The target is a BrnT family toxin from Treponema.

Target sequence: MPKGELIIDGRFEWWSEKNEANIINHGYSFKEIEAVFDDPYFYEMYDRKHSDESQTRYFGLGCIADKFLALQVSFTEKERIHLITARDATPKEREKYYERLRKIYHKM

Starting antibody Fv, with VH and VL each numbered sequentially: VH: QVQLQQWGAGLLKPSETLSLTCAVYGGSFFNTLLSWIRQPPGKGLEWIGEIIVGGKPNYNPSLKSRVTISVDTSKNQFSLKLSSVTAADTAVYYCARERISRDGVKSANWGQGTLVTVSS VL: DVVMTQSPLSLPVTPGEPASISCRSSQSMVDDDDEKYVDWYLQKPGQSPQLLIYLTSNRASGVPDRFSGSGSGTDFTLKISRVEAEDVGVYYCMQFLGNTGTFGQGTKVEIK

The two are predicted to dock like this:
Amino acid sequence: MPKGELIIDGRFEWWSEKNEANIINHGYSFKEIEAVFDDPYFYEMYDRKHSDESQTRYFGLGCIADKFLALQVSFTEKERIHLITARDATPKEREKYYERLRKIYHKM
Amino acid sequence: QVQLQQWGAGLLKPSETLSLTCAVYGGSFFNTLLSWIRQPPGKGLEWIGEIIVGGKPNYNPSLKSRVTISVDTSKNQFSLKLSSVTAADTAVYYCARERISRDGVKSANWGQGTLVTVSS
Amino acid sequence: DVVMTQSPLSLPVTPGEPASISCRSSQSMVDDDDEKYVDWYLQKPGQSPQLLIYLTSNRASGVPDRFSGSGSGTDFTLKISRVEAEDVGVYYCMQFLGNTGTFGQGTKVEIK
Repeated sequence: MPKGELIIDGRFEWWSEKNEANIINHGYSFKEIEAVFDDPYFYEMYDRKHSDESQTRYFGLGCIADKFLALQVSFTEKERIHLITARDATPKEREKYYERLRKIYHKM
Repeated sequence: QVQLQQWGAGLLKPSETLSLTCAVYGGSFFNTLLSWIRQPPGKGLEWIGEIIVGGKPNYNPSLKSRVTISVDTSKNQFSLKLSSVTAADTAVYYCARERISRDGVKSANWGQGTLVTVSS
Repeated sequence: DVVMTQSPLSLPVTPGEPASISCRSSQSMVDDDDEKYVDWYLQKPGQSPQLLIYLTSNRASGVPDRFSGSGSGTDFTLKISRVEAEDVGVYYCMQFLGNTGTFGQGTKVEIK
């Protein structure tokens, strides 16, 4: 499957055809969701199913505060954050994100 | 400087629904803990419930069947509804906002309070 | 049902002297072994409550260093090393247990 051109944007990167597919399938460009990684409560989860010795893959749950977007992102990280997908969080994923944040508030 | 301002009807008859609104100015609204607390005249504080914007509310079990906390993100406002009021619900009602910074510092701001009186 | 019990309920003080307020939780609501914390609030006469201490021992912004908090488990203490006239009011401890917030009944501090 063609990936297109590798786009580099600071500490982020992605394949141009993955970005185009993400816009079509989920309504987000990778450029517009970069800010989710600035969420101090960004919740990173190891993707055991898609990780191996050569590549560590993660799922992330986070918000972009100025847009009030709750997102699930899939990515790998070596020298840059390689974006794979970004979509709206499901109701269960939103619940997990906010229950974790509530525990932070209640314990701190 | 963050400020909370609250409003709503201060005089109710038994069985009516209490409805209060709180607006947050001068600070972030998202990912903050928003709460309602009440204080009967001459008595202590009672936690009513809380919500984080986008999450589900938590309520005091003694009030849970009658209470709803909701959020209007377009106006940076959150509200309290308490149904089927009685004289026991007469109190000063406060809204509150808590925020924890990236470095773990907690801040809290409270509204000015609204006296709600339920006639006997 | 968790109860937060404050002692004393009334605390007359002389300016310049120390004061101590205790707060005790009746029990954990669940078999949760997480460390428990309390917040402390002051409600000055005619005012809304204000946060003094969070996470048991951390002073909120702008709170003088004469205020300190300590404790663990079910027993917590707020101390004022040298009481000033502006410290009068009702002090409340507060804890979240089982996703329910619970205030103590309050300690009224006043100048004798």

All structures and binding outcomes described here are computational predictions, and none has been measured.

## Round 1

Mutating VH phenylalanine 30 to tyrosine and VH arginine 102 to asparagine weakens predicted binding. In the starting design, VH Phe30 rests against target Phe68, while VH Arg102 hydrogen-bonds to the backbone of target Asp38 and lies against Pro40. The added hydroxyl may suit the aromatic contact less well, or asparagine may be too short to reach, but the variant has no reliable pose to show which. The starting design remains the running best.

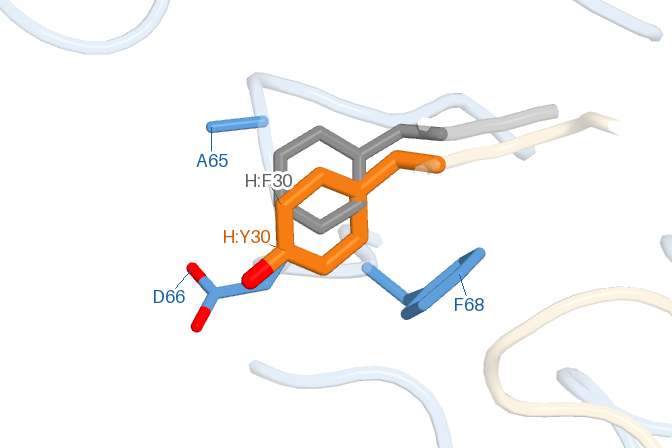
VH phenylalanine 30 to tyrosine beside target Ala65, Asp66 and Phe68, with the old side chain gray, the new one orange and target residues blue. Here and below, any dashes link polar atoms that lie close in one sampled model; the text follows the consensus of the predictions, so the two can differ.

## Round 2

With VH glutamate 50 to glutamine and VL phenylalanine 96 to tryptophan, predicted binding is much weaker, and both mutations are dropped. VH Glu50 forms a salt bridge with target Arg102 and a hydrogen bond to target His106, which VL Phe96 also contacts. Glutamine lacks the charge for that bridge, and tryptophan may crowd the histidine, although the new contacts are uncertain.

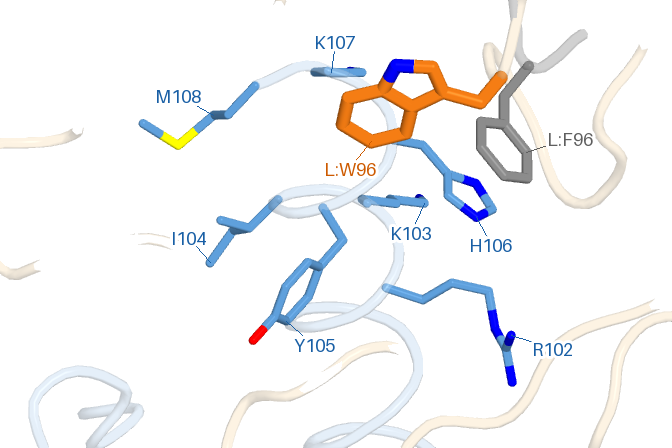
VL phenylalanine 96 to tryptophan, overlaid on the earlier design's pose, near target Arg102 through Met108.

## Round 3

VH isoleucine 52 to threonine, paired with VL aspartate 39 to histidine, gives much weaker predicted binding and is not kept. VH Ile52 sits in CDR-H2 against the target's helical residues Tyr98, Leu101, Arg102 and Tyr105, whereas VL Asp39 has no consistent partner. The variant cannot be placed with confidence, but a smaller, polar threonine plausibly covers this largely nonpolar surface less well.

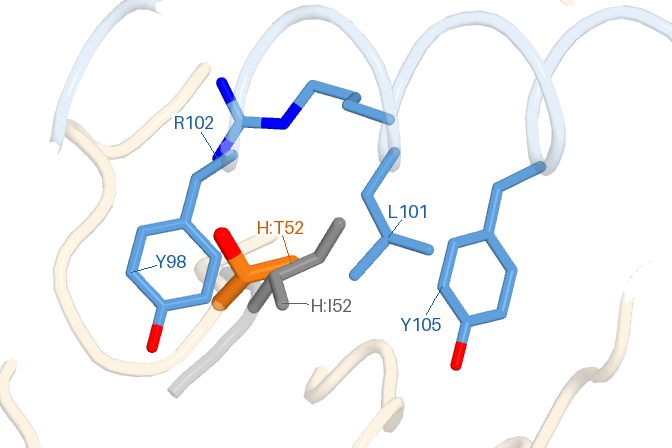
VH isoleucine 52 to threonine among target Tyr98, Leu101, Arg102 and Tyr105.

## Round 4

This round combines VH arginine 102 to tyrosine, VL aspartate 34 to asparagine and VL phenylalanine 96 to histidine. Predicted binding is far weaker, so the running best stands. The mutations put at risk the arginine's hydrogen bond to the target Asp38 backbone and the phenylalanine's contact with target His106. VL Asp34 has no stable contact to lose. Without a dependable pose, the cause stays open.

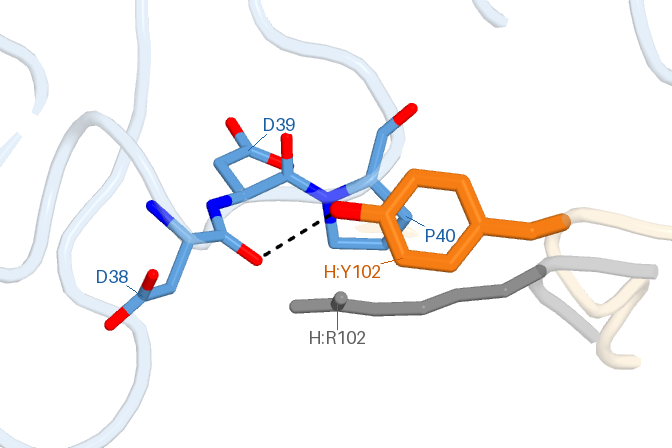
VH arginine 102 to tyrosine near target Asp38, Asp39 and Pro40.

## Round 5

Three VH mutations, asparagine 31 to phenylalanine, glycine 54 to glutamate and glutamate 98 to leucine, make predicted binding much weaker and are discarded. VH Asn31 hydrogen-bonds to target Tyr97, which a phenylalanine side chain cannot do. VH Gly54 grazes target Phe68 and Tyr98, where a charged side chain may fit poorly, and VH Glu98 lies against target Tyr105. Where the replacements sit is unresolved.

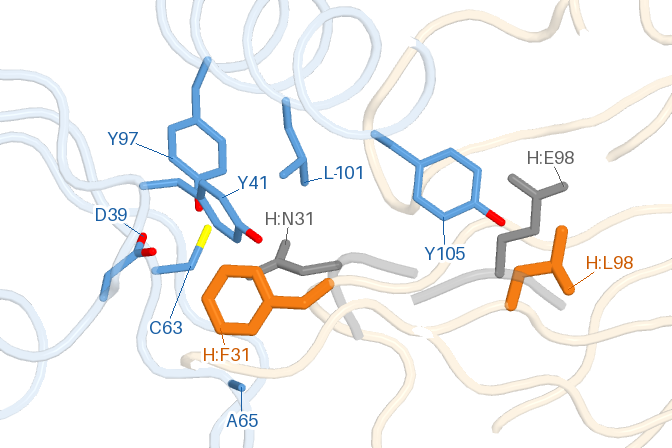
VH asparagine 31 to phenylalanine and glutamate 98 to leucine, with target residues including Tyr97, Leu101 and Tyr105.

## Round 6

After VH glycine 55 to methionine and VL tyrosine 54 to tryptophan, computed binding is far weaker, and neither is retained. VH Gly55 only brushes target Tyr98, and the framework residue VL Tyr54 makes no lasting contact. These sparse contacts do not explain the loss, and the variant's placement is uncertain. The CDR-H2 loop may need glycine's backbone freedom.

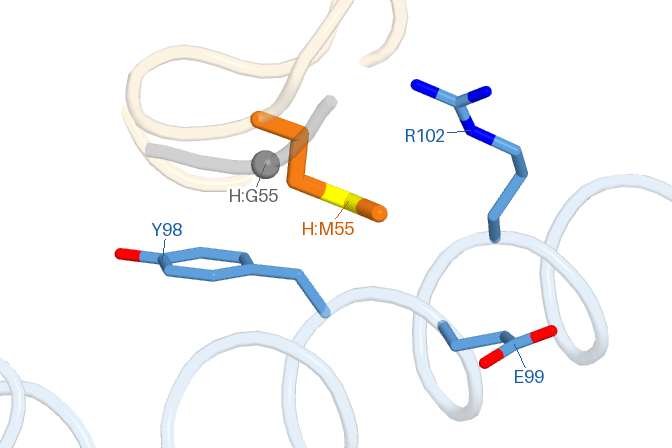
VH glycine 55 to methionine near target Tyr98, Glu99 and Arg102.

## Round 7

The mutations are VH phenylalanine 30 to arginine, VH lysine 56 to arginine and VL tyrosine 54 to serine. Predicted binding is weaker, leaving the starting design as the running best. Position 30 trades an aromatic partner for target Phe68 for a charged one, a plausible cost. VH Lys56 reaches target Arg102 through a backbone hydrogen bond, which arginine could in principle keep, but no trustworthy pose emerges.

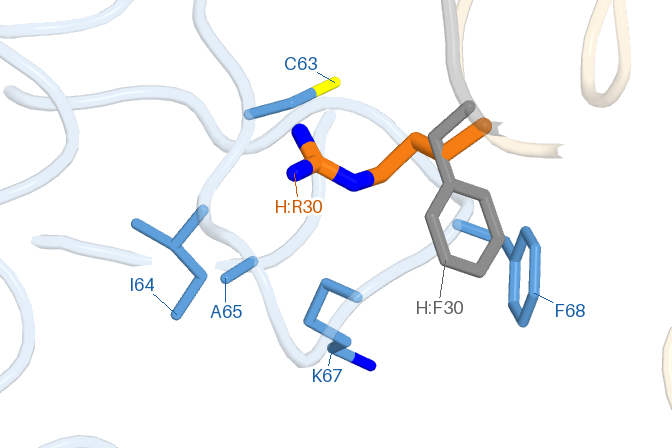
VH phenylalanine 30 to arginine beside target Cys63, Ile64, Ala65, Lys67 and Phe68.

## Round 8

VH asparagine 31 to glutamine, paired with VL tyrosine 37 to lysine, gives stronger predicted binding and becomes the running best. VH Gln31 keeps the hydrogen bond to target Tyr97, the contact with Leu101 and the backbone hydrogen bond to Tyr105. Longer by one methylene, it also hydrogen-bonds to target Asp39 and meets Tyr41.

VL Lys37 gives up the tyrosine's contact with target Lys107 and only skims His106. Elsewhere, VH Lys106 gains a hydrogen bond to the target Tyr105 backbone, and VL Leu55 meets target His106. Glutamine's reach is a plausible contributor, though the two mutations are not tested apart.

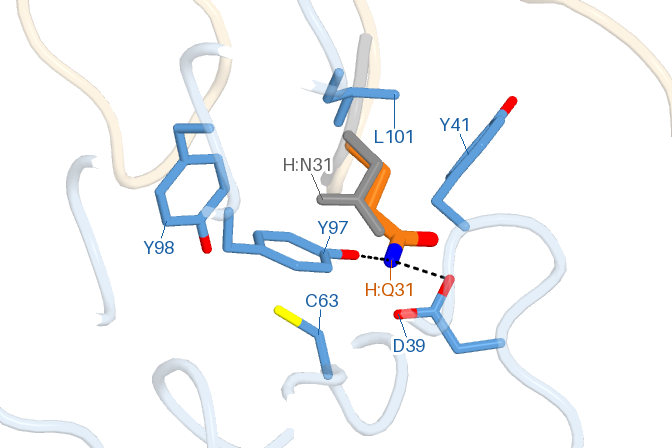
VH asparagine 31 to glutamine, with target residues including Asp39, Tyr41, Tyr97 and Leu101.

## Round 9

Changing VH glycine 55 to arginine and VH isoleucine 100 to threonine leaves predicted binding much weaker, so the round 8 design stays. In CDR-H3, Ile100 presses against target Ile104 and Tyr105 and makes backbone hydrogen bonds to Tyr41 and Tyr105. Threonine offers less nonpolar surface, and the glycine beside target Tyr98 is again replaced. Either could matter, but the new geometry is unreliable.

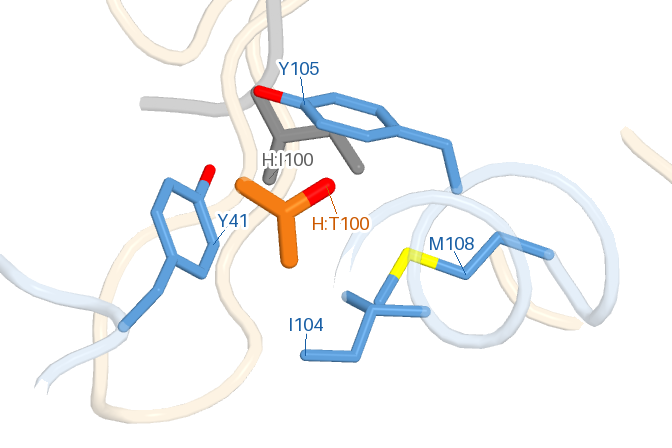
VH isoleucine 100 to threonine among target Tyr41, Ile104, Tyr105 and Met108.

## Round 10

With VH glutamate 98 to tyrosine and VL asparagine 99 to aspartate, predicted binding is stronger, and both mutations carry forward. VH Tyr98 preserves the packing and backbone hydrogen bond with target Tyr105, now offering it an aromatic neighbor. VL Asn99 has no regular partner, but aspartate there forms a salt bridge with target Arg102, which may outweigh repulsion from nearby target Glu99. Target Arg102 also gains a hydrogen bond with VH Asn58 while losing one with the VH Lys56 backbone, and VL Lys37 now contacts target Lys107.

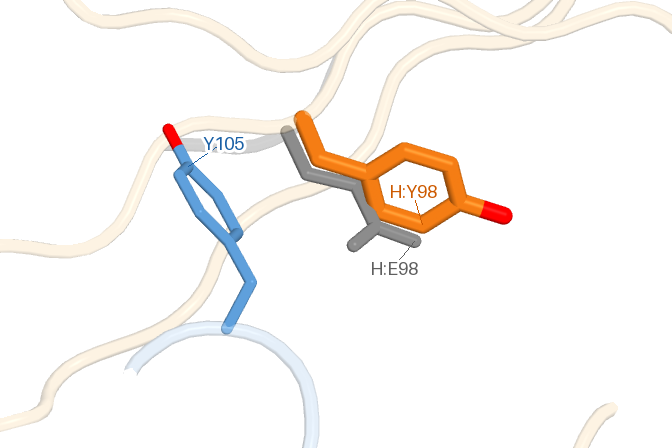
VH glutamate 98 to tyrosine beside target Tyr105.

## Round 11

Mutating VH threonine 32 to serine and VH serine 101 to threonine weakens predicted binding, and the round 10 design is retained. Before and after, these positions make only glancing contact with target Tyr105 and Tyr41, respectively. Elsewhere, VH Phe30 loses target Cys63, Ile64 and Ala65 while gaining Asp66, and VH Ile100 gains target Met108. The cost may therefore be indirect, through poorer coverage of the target loop.

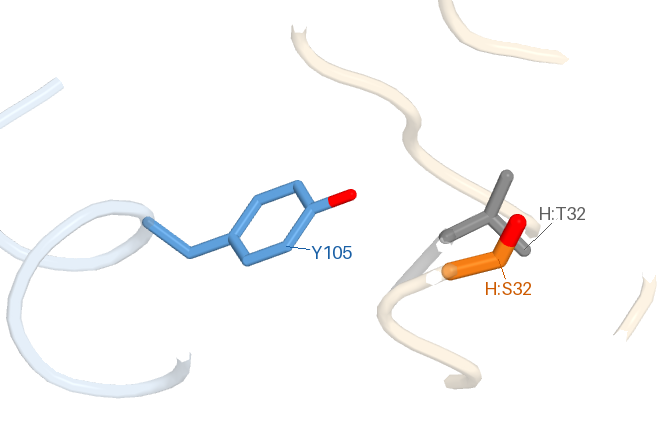
VH threonine 32 to serine beside target Tyr105.

## Round 12

This round tests VH glycine 54 to proline, VH arginine 99 to glutamate and VL threonine 100 to histidine. Modelled binding is weaker, and the set is dropped. Proline makes fuller contact with target Tyr98, VH position 99 stays at the fringe of target Tyr105, and VL position 100 remains unengaged. Target Arg102, however, loses its salt bridge with VL Asp99 and its hydrogen bond with VH Asn58, which may outweigh the added packing.

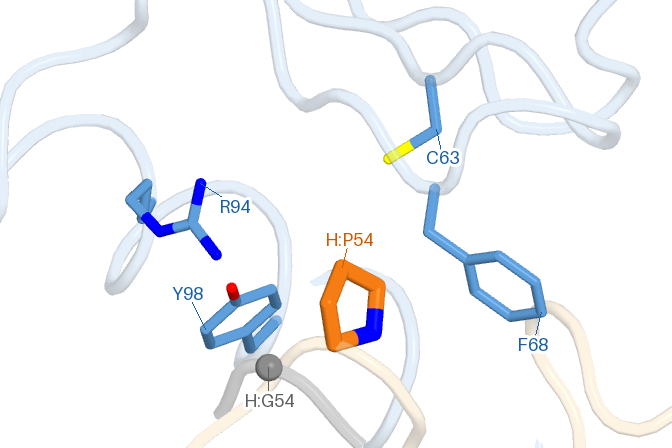
VH glycine 54 to proline near target Cys63, Phe68, Arg94 and Tyr98.

## Round 13

Two adjacent VH mutations, valine 53 to tryptophan and glycine 54 to valine, give far weaker predicted binding and are not kept. VH Trp53 extends from target Phe68 to Ala65 and Asp66. VH Val54 settles against target Phe68 and Tyr98, with a backbone hydrogen bond to the latter. Yet VH Phe30 loses target Cys63 and Ile64, and VH Ile52 loses target Tyr98, suggesting that the added bulk displaces more useful contacts.

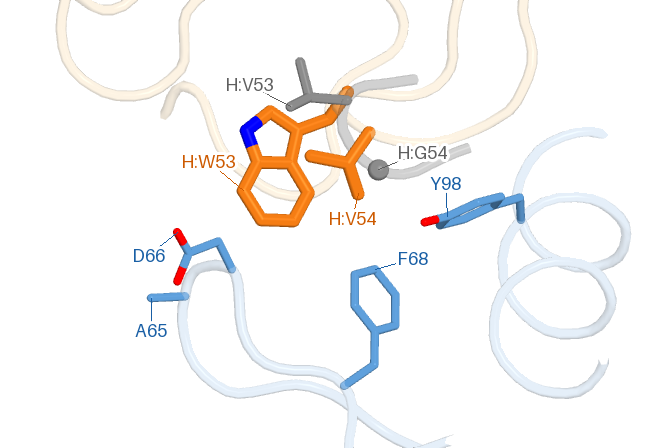
VH valine 53 to tryptophan and glycine 54 to valine beside target Ala65, Asp66, Phe68 and Tyr98.

## Round 14

After VL phenylalanine 96 to tyrosine and VL aspartate 99 to glutamate, predicted binding is much weaker, and the running best is unchanged. Tyrosine still contacts target His106, but glutamate fails to keep the salt bridge to target Arg102, and the VH Asn58 hydrogen bond to that arginine also disappears. Side-chain length may matter as much as charge here, although a penalty from the tyrosine hydroxyl cannot be excluded.

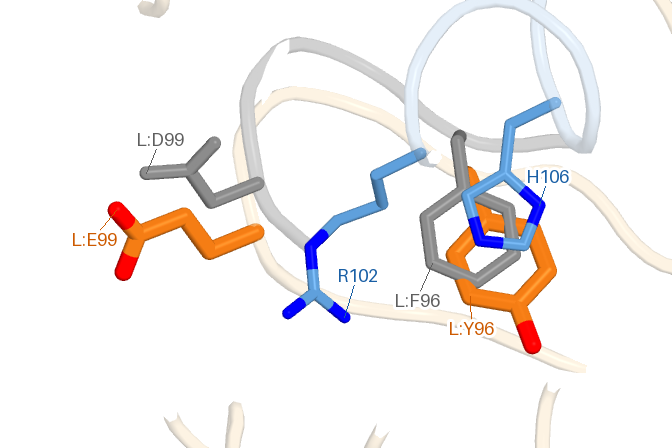
VL phenylalanine 96 to tyrosine and aspartate 99 to glutamate near target Arg102 and His106.

## Round 15

Three VH mutations, lysine 56 to serine, arginine 99 to glutamate and lysine 106 to arginine, make predicted binding stronger and define a new running best. Where VH Lys106 hydrogen-bonds to the backbone of target Tyr105, arginine's branched donor group reaches the backbones of both Ile104 and Tyr105. VH Ser56 loses a faint contact with target Glu95. VH Glu99, also present in the weaker round 12 variant, remains marginal to target Tyr105.

Elsewhere, VH Tyr98 and VL Asp39 gain target Met108, and VH Phe30 gains target Lys67. VH Asn58 loses its hydrogen bond to target Arg102, and VH Ile100 loses target Ile104. The added backbone bonding and packing may explain the gain, but no mutation is isolated.

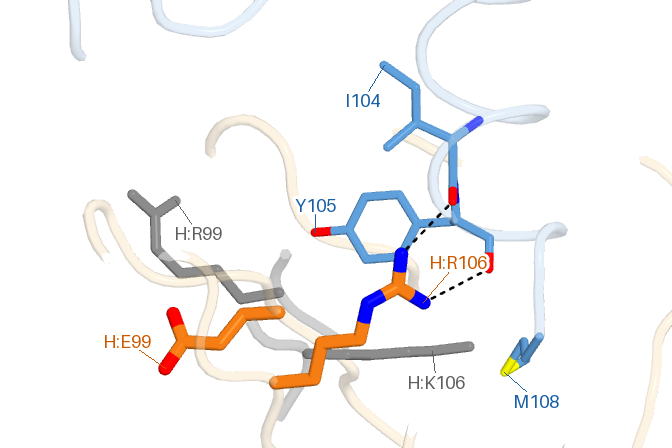
VH lysine 106 to arginine and arginine 99 to glutamate near target Ile104, Tyr105 and Met108.

## Round 16

The mutations are VH phenylalanine 30 to serine, VH valine 53 to phenylalanine and VL phenylalanine 96 to methionine. Predicted binding is far weaker, and all are discarded. VH Phe30 covers the target loop from Cys63 to Phe68, whereas serine offers only a hydrogen bond to the Ala65 backbone. VH Phe53 adds target Asp66, and VL Met96 keeps target His106 but loses Met108. VH Tyr98 also loses that methionine, and VH Ile100 loses its backbone hydrogen bond to target Tyr105. Reduced packing on both the loop and the target's C-terminal end is a likely cause.

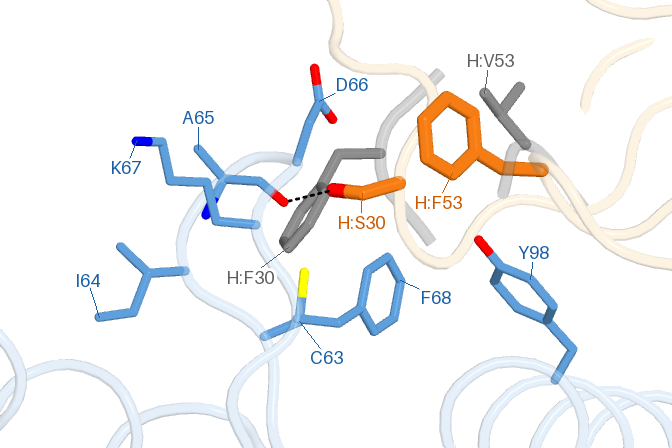
VH phenylalanine 30 to serine and valine 53 to phenylalanine beside target Cys63 through Phe68 and Tyr98.

## Final design

The round 15 design is the overall best, with much stronger predicted binding than the start and a confidently modelled interface. It carries VH Gln31, Ser56, Tyr98, Glu99 and Arg106, together with VL Lys37 and Asp99.

Final sequence: VH: QVQLQQWGAGLLKPSETLSLTCAVYGGSFFQTLLSWIRQPPGKGLEWIGEIIVGGSPNYNPSLKSRVTISVDTSKNQFSLKLSSVTAADTAVYYCARYEISRDGVRSANWGQGTLVTVSS VL: DVVMTQSPLSLPVTPGEPASISCRSSQSMVDDDDEKKVDWYLQKPGQSPQLLIYLTSNRASGVPDRFSGSGSGTDFTLKISRVEAEDVGVYYCMQFLGDTGTFGQGTKVEIK

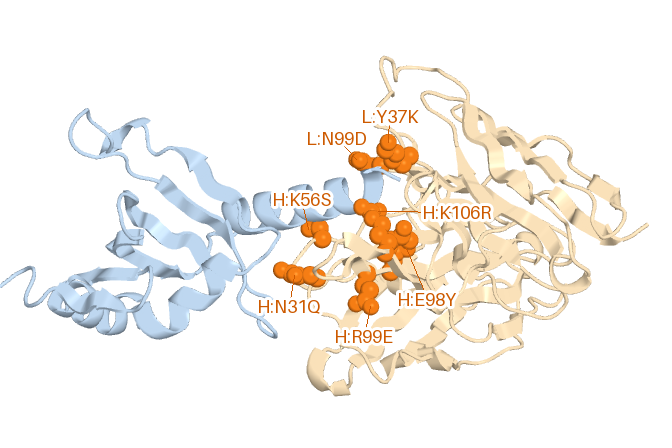
The final complex, with the target pale blue, the binder pale orange and side chains that differ from the start as orange spheres.

## What the target wants

The predictions favor nonpolar coverage of two target surfaces. The Cys63 to Phe68 loop takes an aromatic VH Phe30, supported by a compact VH Val53. The helix and tail from Tyr98 to Met108 take aliphatic VH Ile52 and Ile100, along with aromatic VH Tyr98 and VL Phe96.

Around this packing, they favor polar groups of suitable reach: glutamine at VH 31 for target Asp39 and Tyr97, glutamate at VH 50 for target His106, aspartate at VL 99 for target Arg102, and arginine at VH 106 for the backbone of target Ile104 and Tyr105.

They disfavor replacing VH Gly54 or Gly55, enlarging VH Val53, exchanging either isoleucine for threonine, lengthening VL Asp99, and substituting VH Phe30 or VL Phe96, even with tyrosine. Because every round combines mutations, each of these preferences is an inference.